Student: A phenylalanine stands out from a helix in this site, with a methionine beside it. Which protein is this, and what is the binder?

Tutor: The target is an acyl carrier protein from Bacillota, and the binder is a nanobody. All the structures and outcomes here are a model's predictions, so real binding may differ.

Student: The target sequence is: MMSRKEIMDKIQDIFRNNFDDDTLIITESTSAQDIEDWDSFEQMRLIVAMEHEFKIKLDIRAVAALKDVGDMSRLIEKKLSIAQ

The starting nanobody is: QVQLVETGGGLVQAGGSLRLSCVASGGSFIIDVTGWFRQAPGKERDFVAGIIYSIGETYYQDSVKGRFTISRDNAKNTVYLQMNSLKPEDTAVYYCKALVRRISGGGSSELVWGRGTLVTVSS

A model of the two together, with the target as the first chain:
């Protein structure tokens, strides 16, 4: 089973790729308020990237509840545990 | 190779309605996200509405929420923007933007813009 740290490391790579910034550092408390270019379109791109990277399917209610990267990592962790 | 073409723009009086269409074509691809943006004269291009295809989640700019509805027809590779209760401040060129993946090979992702369709809302 993938650890929370491994999940966070992959999320870090997703953010750096999507925002085209190799120096970007994220934490579990990182939110759209912390990244200037993180608008609704970028939110949608991030969700798609998470689905593809982790080979999971997210649902409408879970996605609507995401407020920060910590929420993303917990949702991914939950989906990966169900897929086993 | 993937092309997006917007249609449905025109002149409409305040309070009226229009439906915009964004049609994707050009080979074998999967659309992951489509967004509508608009650019008023002298302003930057701003996000209006978007949809994630895999989960059906939609997003709206606050100023259009409740008035505009994004929807899709996957069989036609088409996304719609239903615009109701139009106001003069909605006057802009409307563009669609999509995140697409090629079906062949490694499935590279790319961002594609349409050429835009003009919406003019008269008072």
């Amino acid at each position: 089973m993938m650890s929370r740290k491994e999940i966070m490391d992959k999320i870090q790579d997703i953010f750096r790729n999507n925002f085209d910034d190799d120096t970007l550092i994220i934490t579990e408390s990182t939110s759209a308020q912390d990244i200037e270019d993180w608008d609704s379109f970028e939110q949608m791109r991030l969700i798609v990237a998470m689905e593809h990277e982790f080979k999971i399917k997210l649902d409408i209610r879970a996605v609507a509840a995401l407020k920060d990267v910590g929420d993303m990592s917990r949702l991914i962790e939950k989906k990966l545990s169900i897929a086993q | 190779q993937v092309q997006l073409v917007e249609t449905g723009g025109g002149l409409v009086q305040a309070g009226g309605s229009l439906r915009l269409s964004c049609v994707a074509s050009g080979g074998s691809f999967i659309i992951d996200v489509t967004g509508w943006f608009r650019q008023a004269p002298g302003k930057e291009r701003d996000f209006v509405a978007g949809i994630i295809y895999s989960i059906g989640e939609t997003y709206y700019q606050d100023s259009v929420k409740g008035r505009f509805t994004i929807s899709r027809d996957n069989a036609k590779n088409t996304v719609y923007l239903q615009m109701n209760s139009l106001k003069p401040e909605d006057t802009a060129v409307y563009y669609c933007k999509a995140l697409v993946r090629r079906i062949s090979g490694g499935g590279s992702s790319e961002l594609v813009w349409g050429r835009g369709t003009l919406v003019t809302v008269s008072s």

Numbering runs sequentially along each chain, without an antibody scheme. Each candidate carries swaps in the nanobody and is compared with the template, the best design so far. What about S to D at position 54 with I to L at position 55, both in CDR2?

Tutor: S54 hydrogen-bonds to target E51, and I55 rests against target L58 and V63. The candidate ranks worse. D54 forms a salt bridge with target K57 but sits near the negative E51, while L55 trades V63 for E51. Charge repulsion or poorer packing could be responsible.

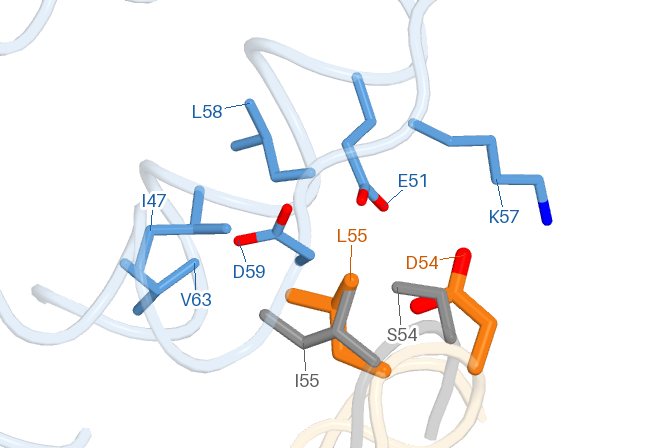
Positions 54 and 55 change to D and L near target E51, K57 and L58, with old side chains gray, new ones orange and target residues blue. Only one of the repeated predictions is pictured each time, with dashes for its possible hydrogen bonds; the text goes by what most predictions agree on, which may be fewer bonds.

Student: What if S to D at position 54 comes with G to M at position 50?

Tutor: Binder G50, also in CDR2, only grazes target M44, and S54 has its bond to E51. This comes out far behind in the prediction. No reliable binding arrangement emerges, so crowding by methionine is only a guess.

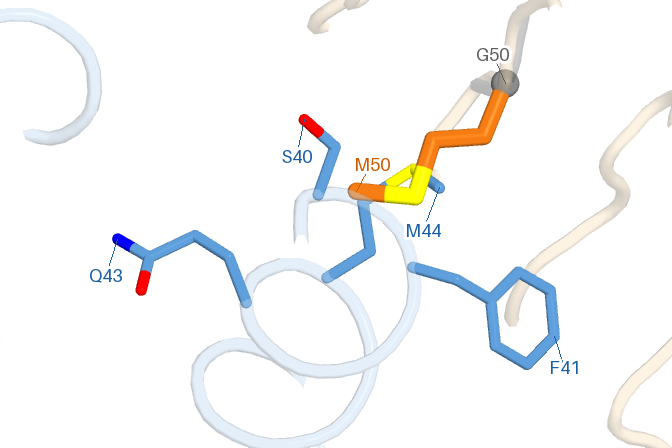
G to M at position 50, overlaid on the earlier pose near target F41 and M44.

Student: And D to E at position 32 with L to R at position 99?

Tutor: D32 in CDR1 lies against target V48, while L99 in CDR3 brushes R45 and V48. The pair is predicted to be very harmful, leaving the pose uncertain. Arginine might be repelled by target R45, but the swaps cannot be separated here.

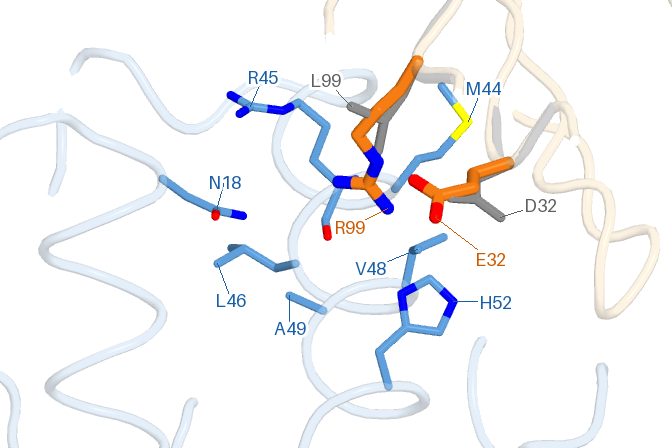
D to E at position 32 and L to R at position 99, overlaid on the earlier pose near target R45, V48 and H52.

Student: How does G to A at position 50 do alone?

Tutor: The glycine has just that faint contact with target M44. Alanine ranks far worse, with no dependable pose. Since it adds only a methyl group, I infer that space is very tight or that the backbone needs glycine.

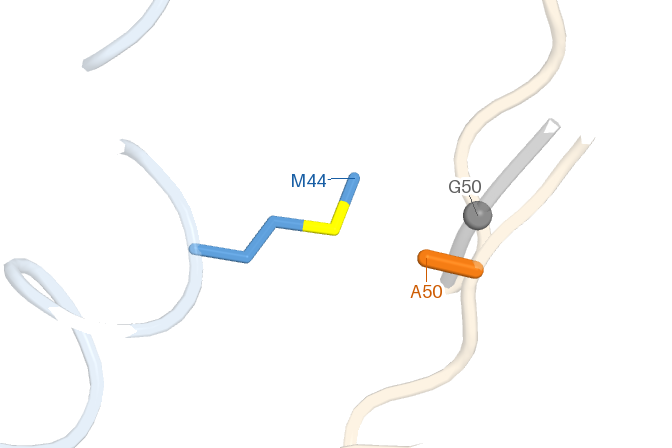
G to A at position 50 beside target M44.

Student: What about S to A at position 54 and Y to W at position 59?

Tutor: S54 bonds to target E51, and Y59 in CDR2 lies across target S40, Q43 and M44. The candidate is far inferior by the score, and its placement is unresolved. Alanine cannot keep the side-chain hydrogen bond and tryptophan needs more room, so either could matter.

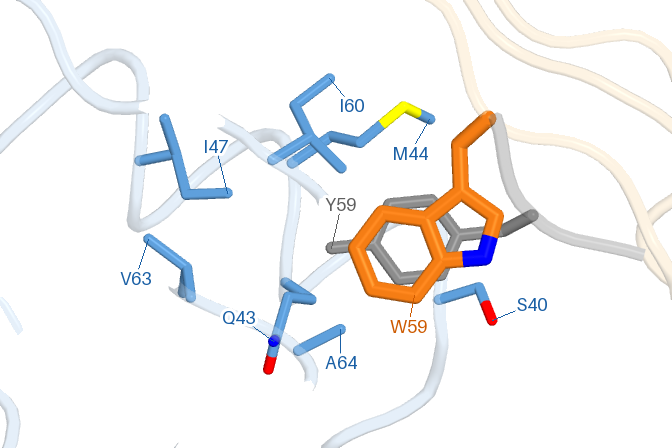
Y to W at position 59 near target S40, Q43 and M44.

Student: Suppose we take I to M at position 52.

Tutor: I52 in CDR2 nestles against target M44 and I47. The swap is predicted to destabilize the complex greatly. Methionine keeps both contacts and reaches I60, but binder I55 loses V63, R101 stops packing against H52, and E57 approaches the like-charged target D59. Despite gains elsewhere, including a salt bridge from binder K97 to E42, the longer side chain seems to disturb the fit.

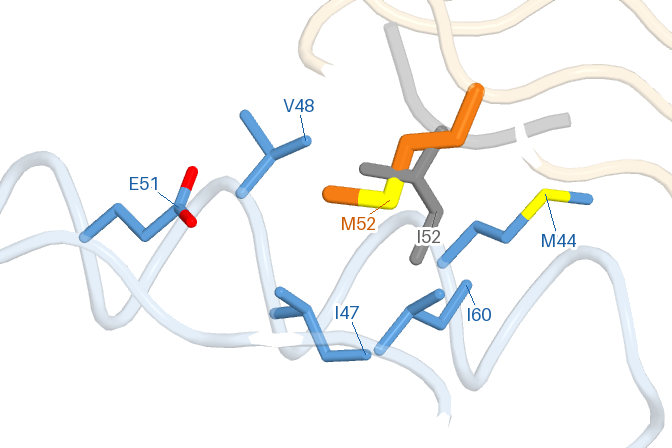
I to M at position 52 near target M44, I47 and I60.

Student: And S to H at position 54 with I to R at position 55?

Tutor: The template has S54 bonded to target E51 and I55 against L58 and V63. This comes out behind in the prediction. R55 makes a salt bridge with E51 and a hydrogen bond to the L58 backbone, but H54 finds no lasting partner. Binder Y59 also loses M44, and R101 its packing against H52, which may outweigh the gains.

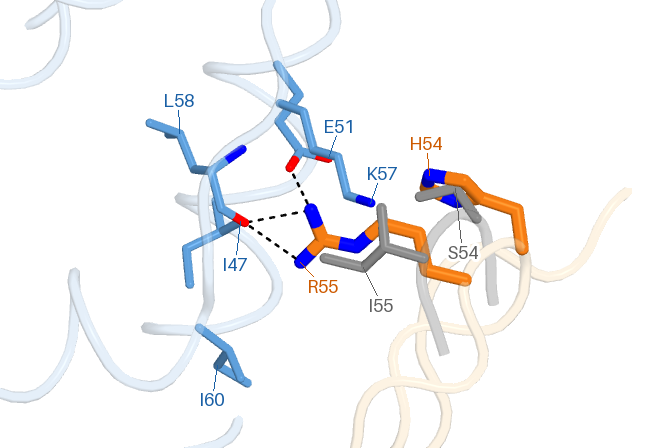
S to H at position 54 and I to R at position 55 near target E51 and L58, with the old binder overlaid on the new pose.

Student: What happens with G to D at position 35 and L to I at position 99?

Tutor: G35 in CDR1 skims target F41, and L99 skims R45 and V48. The candidate ranks far worse and yields no trustworthy pose. A charge beside the aromatic ring is a plausible cause, though it is not isolated.

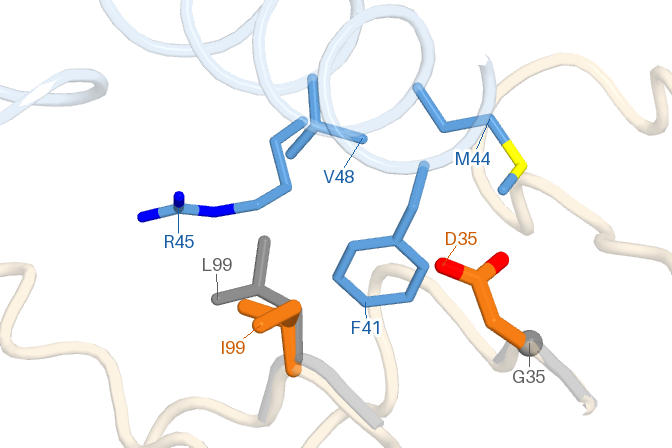
G to D at position 35 and L to I at position 99, overlaid on the earlier pose near target F41, R45 and V48.

Student: How about V to S at position 33?

Tutor: V33 in CDR1 presses against target F41 and M44. Serine is predicted to be very harmful, and the binder has no clear placement. A small polar side chain probably covers these greasy residues poorly.

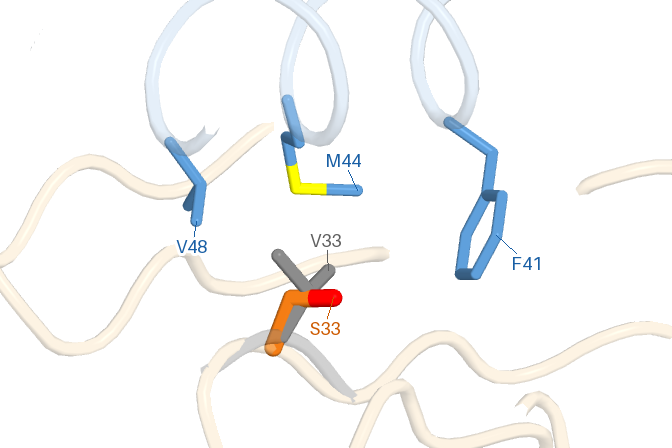
V to S at position 33, overlaid on the earlier pose near target F41 and M44.

Student: And S to R at position 54?

Tutor: Serine offers its hydrogen bond to target E51. Arginine comes out far ahead in the prediction, and this becomes the template. R54 forms a salt bridge with E51, lies along K57 and hydrogen-bonds to the L58 backbone. Binder I55 gains E51 and I60 while losing V63. Arginine's reach and broad charged tip probably let it link the target's helix and loop.

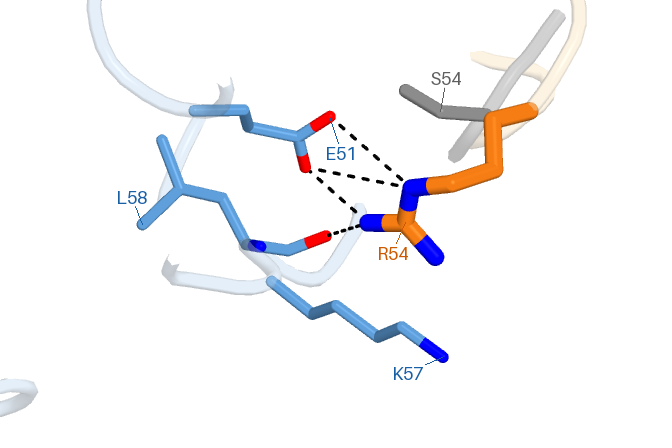
S to R at position 54 beside target E51, K57 and L58.

Student: What about I to F at position 52 with K to F at position 97?

Tutor: I52 sits against target M44 and I47, and K97 in CDR3 against F41. The result is far inferior by the score, without a credible pose. Rigid rings may not fit these spaces, even with hydrophobic neighbors.

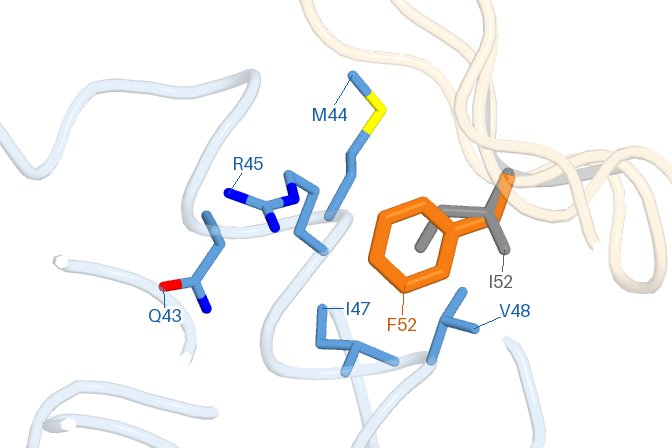
I to F at position 52, overlaid on the earlier pose near target M44 and I47.

Student: Take V to Y at position 33 and G to E at position 35.

Tutor: V33 contacts target F41 and M44, while G35 hardly meets F41. Together the swaps are predicted to destabilize the complex greatly. Both new residues touch S40 and F41, but the binder shifts, and its framework F47 loses S40, F41 and M44. The added bulk seems to displace existing packing.

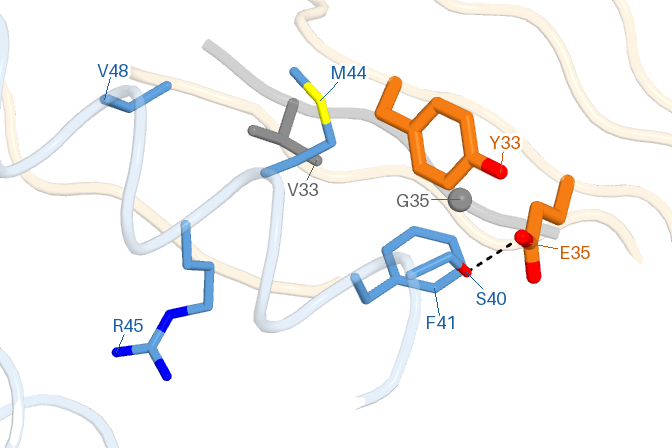
V to Y at position 33 and G to E at position 35 near target S40, F41 and M44.

Student: And D to S at position 32 with R to K at position 54?

Tutor: D32 touches target V48, and R54 engages E51, K57 and the L58 backbone. This ranks far worse, with the pose in doubt. Lysine keeps the charge but may not reproduce arginine's hydrogen bonds; the serine could also be responsible.

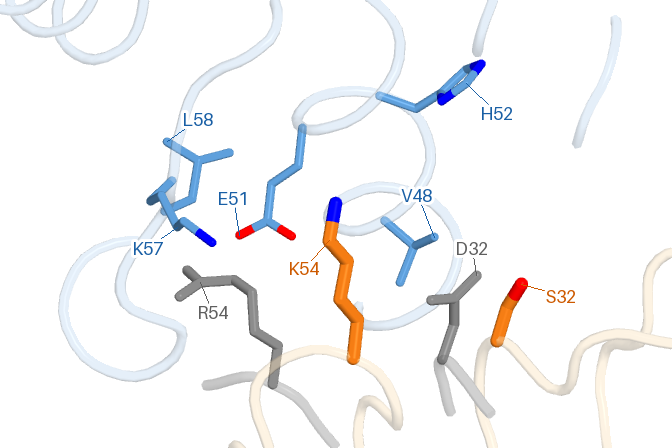
D to S at position 32 and R to K at position 54 near target V48, E51 and L58.

Student: What does G to L at position 50 do?

Tutor: G50 is only just in contact with target M44. Leucine comes out far behind in the prediction. It reaches F41, but the pose moves: binder F47 loses M44, I52 loses I47 and R54 loses K57. Together with the alanine and methionine results, this suggests little room for a side chain.

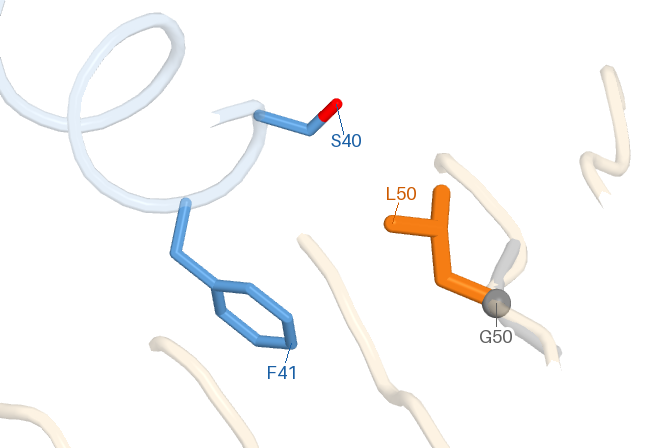
G to L at position 50 near target S40 and F41, with the old binder overlaid on the new pose.

Student: How about D to E at position 32 and E to A at position 57?

Tutor: D32 rests on target V48, and E57 in CDR2 on I60 and V63. The candidate is superior by the score and becomes the template, retaining R54. E32 keeps V48 and adds a hydrogen bond to H52, while A57 only brushes its neighbors. Longer reach at 32 may help, as may removing an acid from a hydrophobic patch near target D59. Neither swap can take the credit alone.

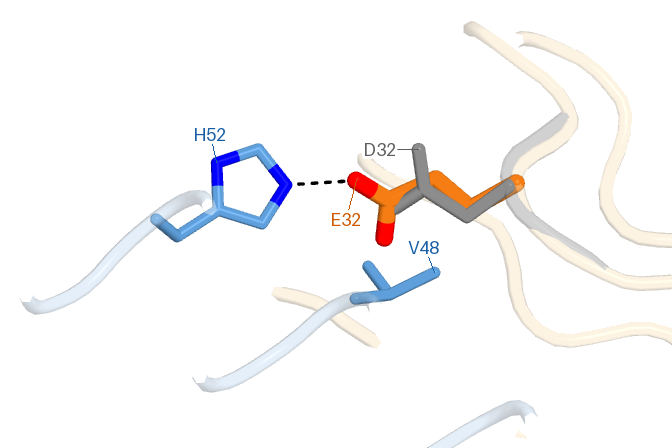
D to E at position 32 beside target V48 and H52.

Student: And T to A at position 34?

Tutor: T34 in CDR1 has marginal contact with target F41 and M44. The swap is predicted to be harmless, ranking about level, so the template stays. Alanine is equally marginal, suggesting that this side chain contributes little to the interface.

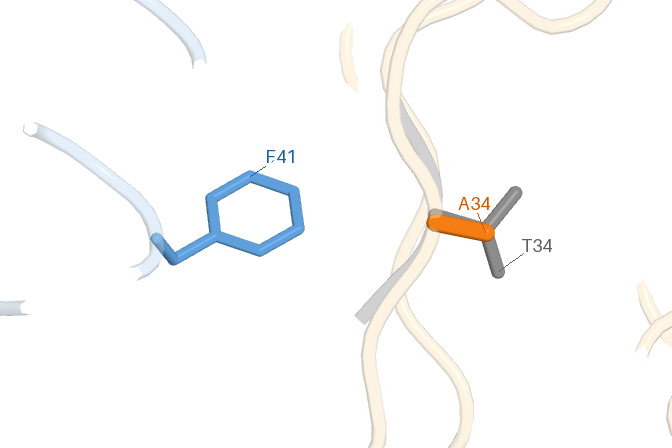
T to A at position 34 near target F41.

Student: What about I to L at position 51 with R to Q at position 54?

Tutor: Binder I51 in CDR2 grazes target M44, while R54 holds E51, K57 and L58. The pair ranks worse. Binder L51 still grazes M44, but Q54 keeps no stable contact. Losing arginine's charge and reach is the likelier cause, although both positions change.

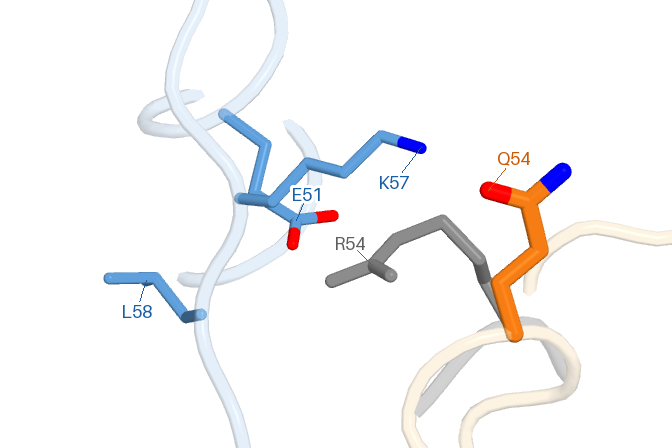
R to Q at position 54 near target E51, K57 and L58.

Student: Consider L to V at position 99.

Tutor: L99 lightly touches target F41, R45 and V48. Valine comes out about even in the prediction and is not carried forward. It sits more closely against F41 and R45, while binder I55 loses E51, so gain and loss may cancel.

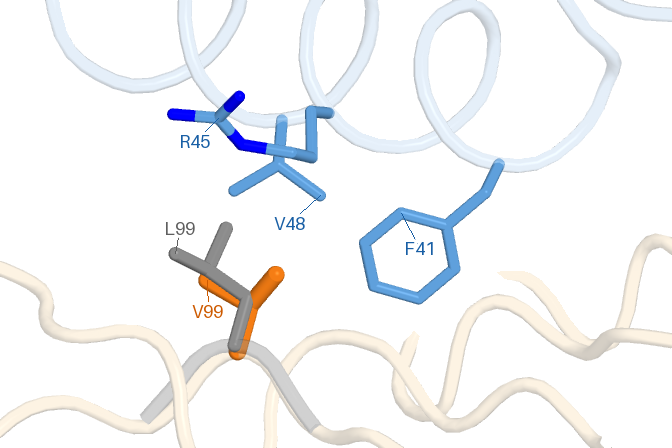
L to V at position 99 near target F41, R45 and V48.

Student: And I to W at position 55 with R to N at position 101?

Tutor: I55 now spans target E51, L58, D59, I60 and V63, and R101 in CDR3 leans on H52. The swaps are predicted to be very harmful. W55 hydrogen-bonds to E51 and meets K57, but leaves the hydrophobic patch. Binder R54 loses K57 and the L58 backbone, and N101 has no steady partner. Tryptophan may crowd R54, while asparagine may be too short.

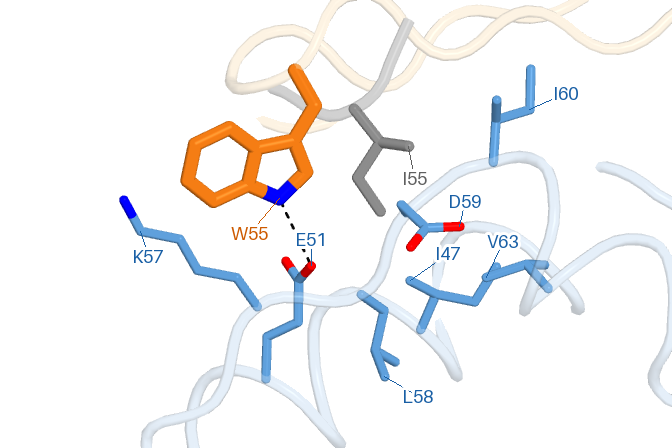
I to W at position 55 near target E51, K57 and L58.

Student: Which design is best overall?

Tutor: The one carrying S to R at position 54, D to E at position 32 and E to A at position 57. It ranks far better than the start, with a confidently predicted interface.

Its sequence is: QVQLVETGGGLVQAGGSLRLSCVASGGSFIIEVTGWFRQAPGKERDFVAGIIYRIGATYYQDSVKGRFTISRDNAKNTVYLQMNSLKPEDTAVYYCKALVRRISGGGSSELVWGRGTLVTVSS

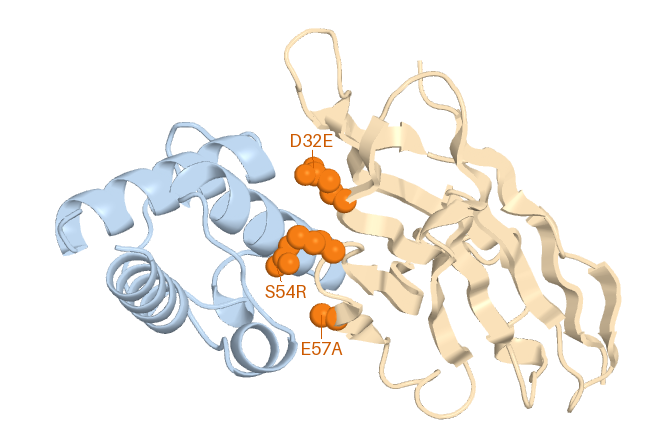
The final complex, with the target pale blue, the binder pale orange and the changed side chains as orange spheres.

Student: So what does this target want from a binder?

Tutor: The predictions favor a close, largely hydrophobic fit around target F41 and M44. Binder V33, F37, F47, K97 and L111 surround F41, while V33, F47, I52 and Y59 cover M44. Isoleucine suits position 52, and at 55 it covers the patch around target L58, I60 and V63.

At the edge, they favor arginine at 54, reaching target E51 and the L58 backbone. Glutamate at 32, bonded to target H52, is favored in combination with alanine at 57, and the retained R101 also lies against H52.

They disfavor replacing glycine at 50, putting serine at 33 or methionine at 52. Paired swaps also caution, less conclusively, against acids at 35 or 54 and larger aromatic rings at 33, 52, 55, 59 or 97. Extra contacts are not predicted to help when they displace the packing around F41 and M44.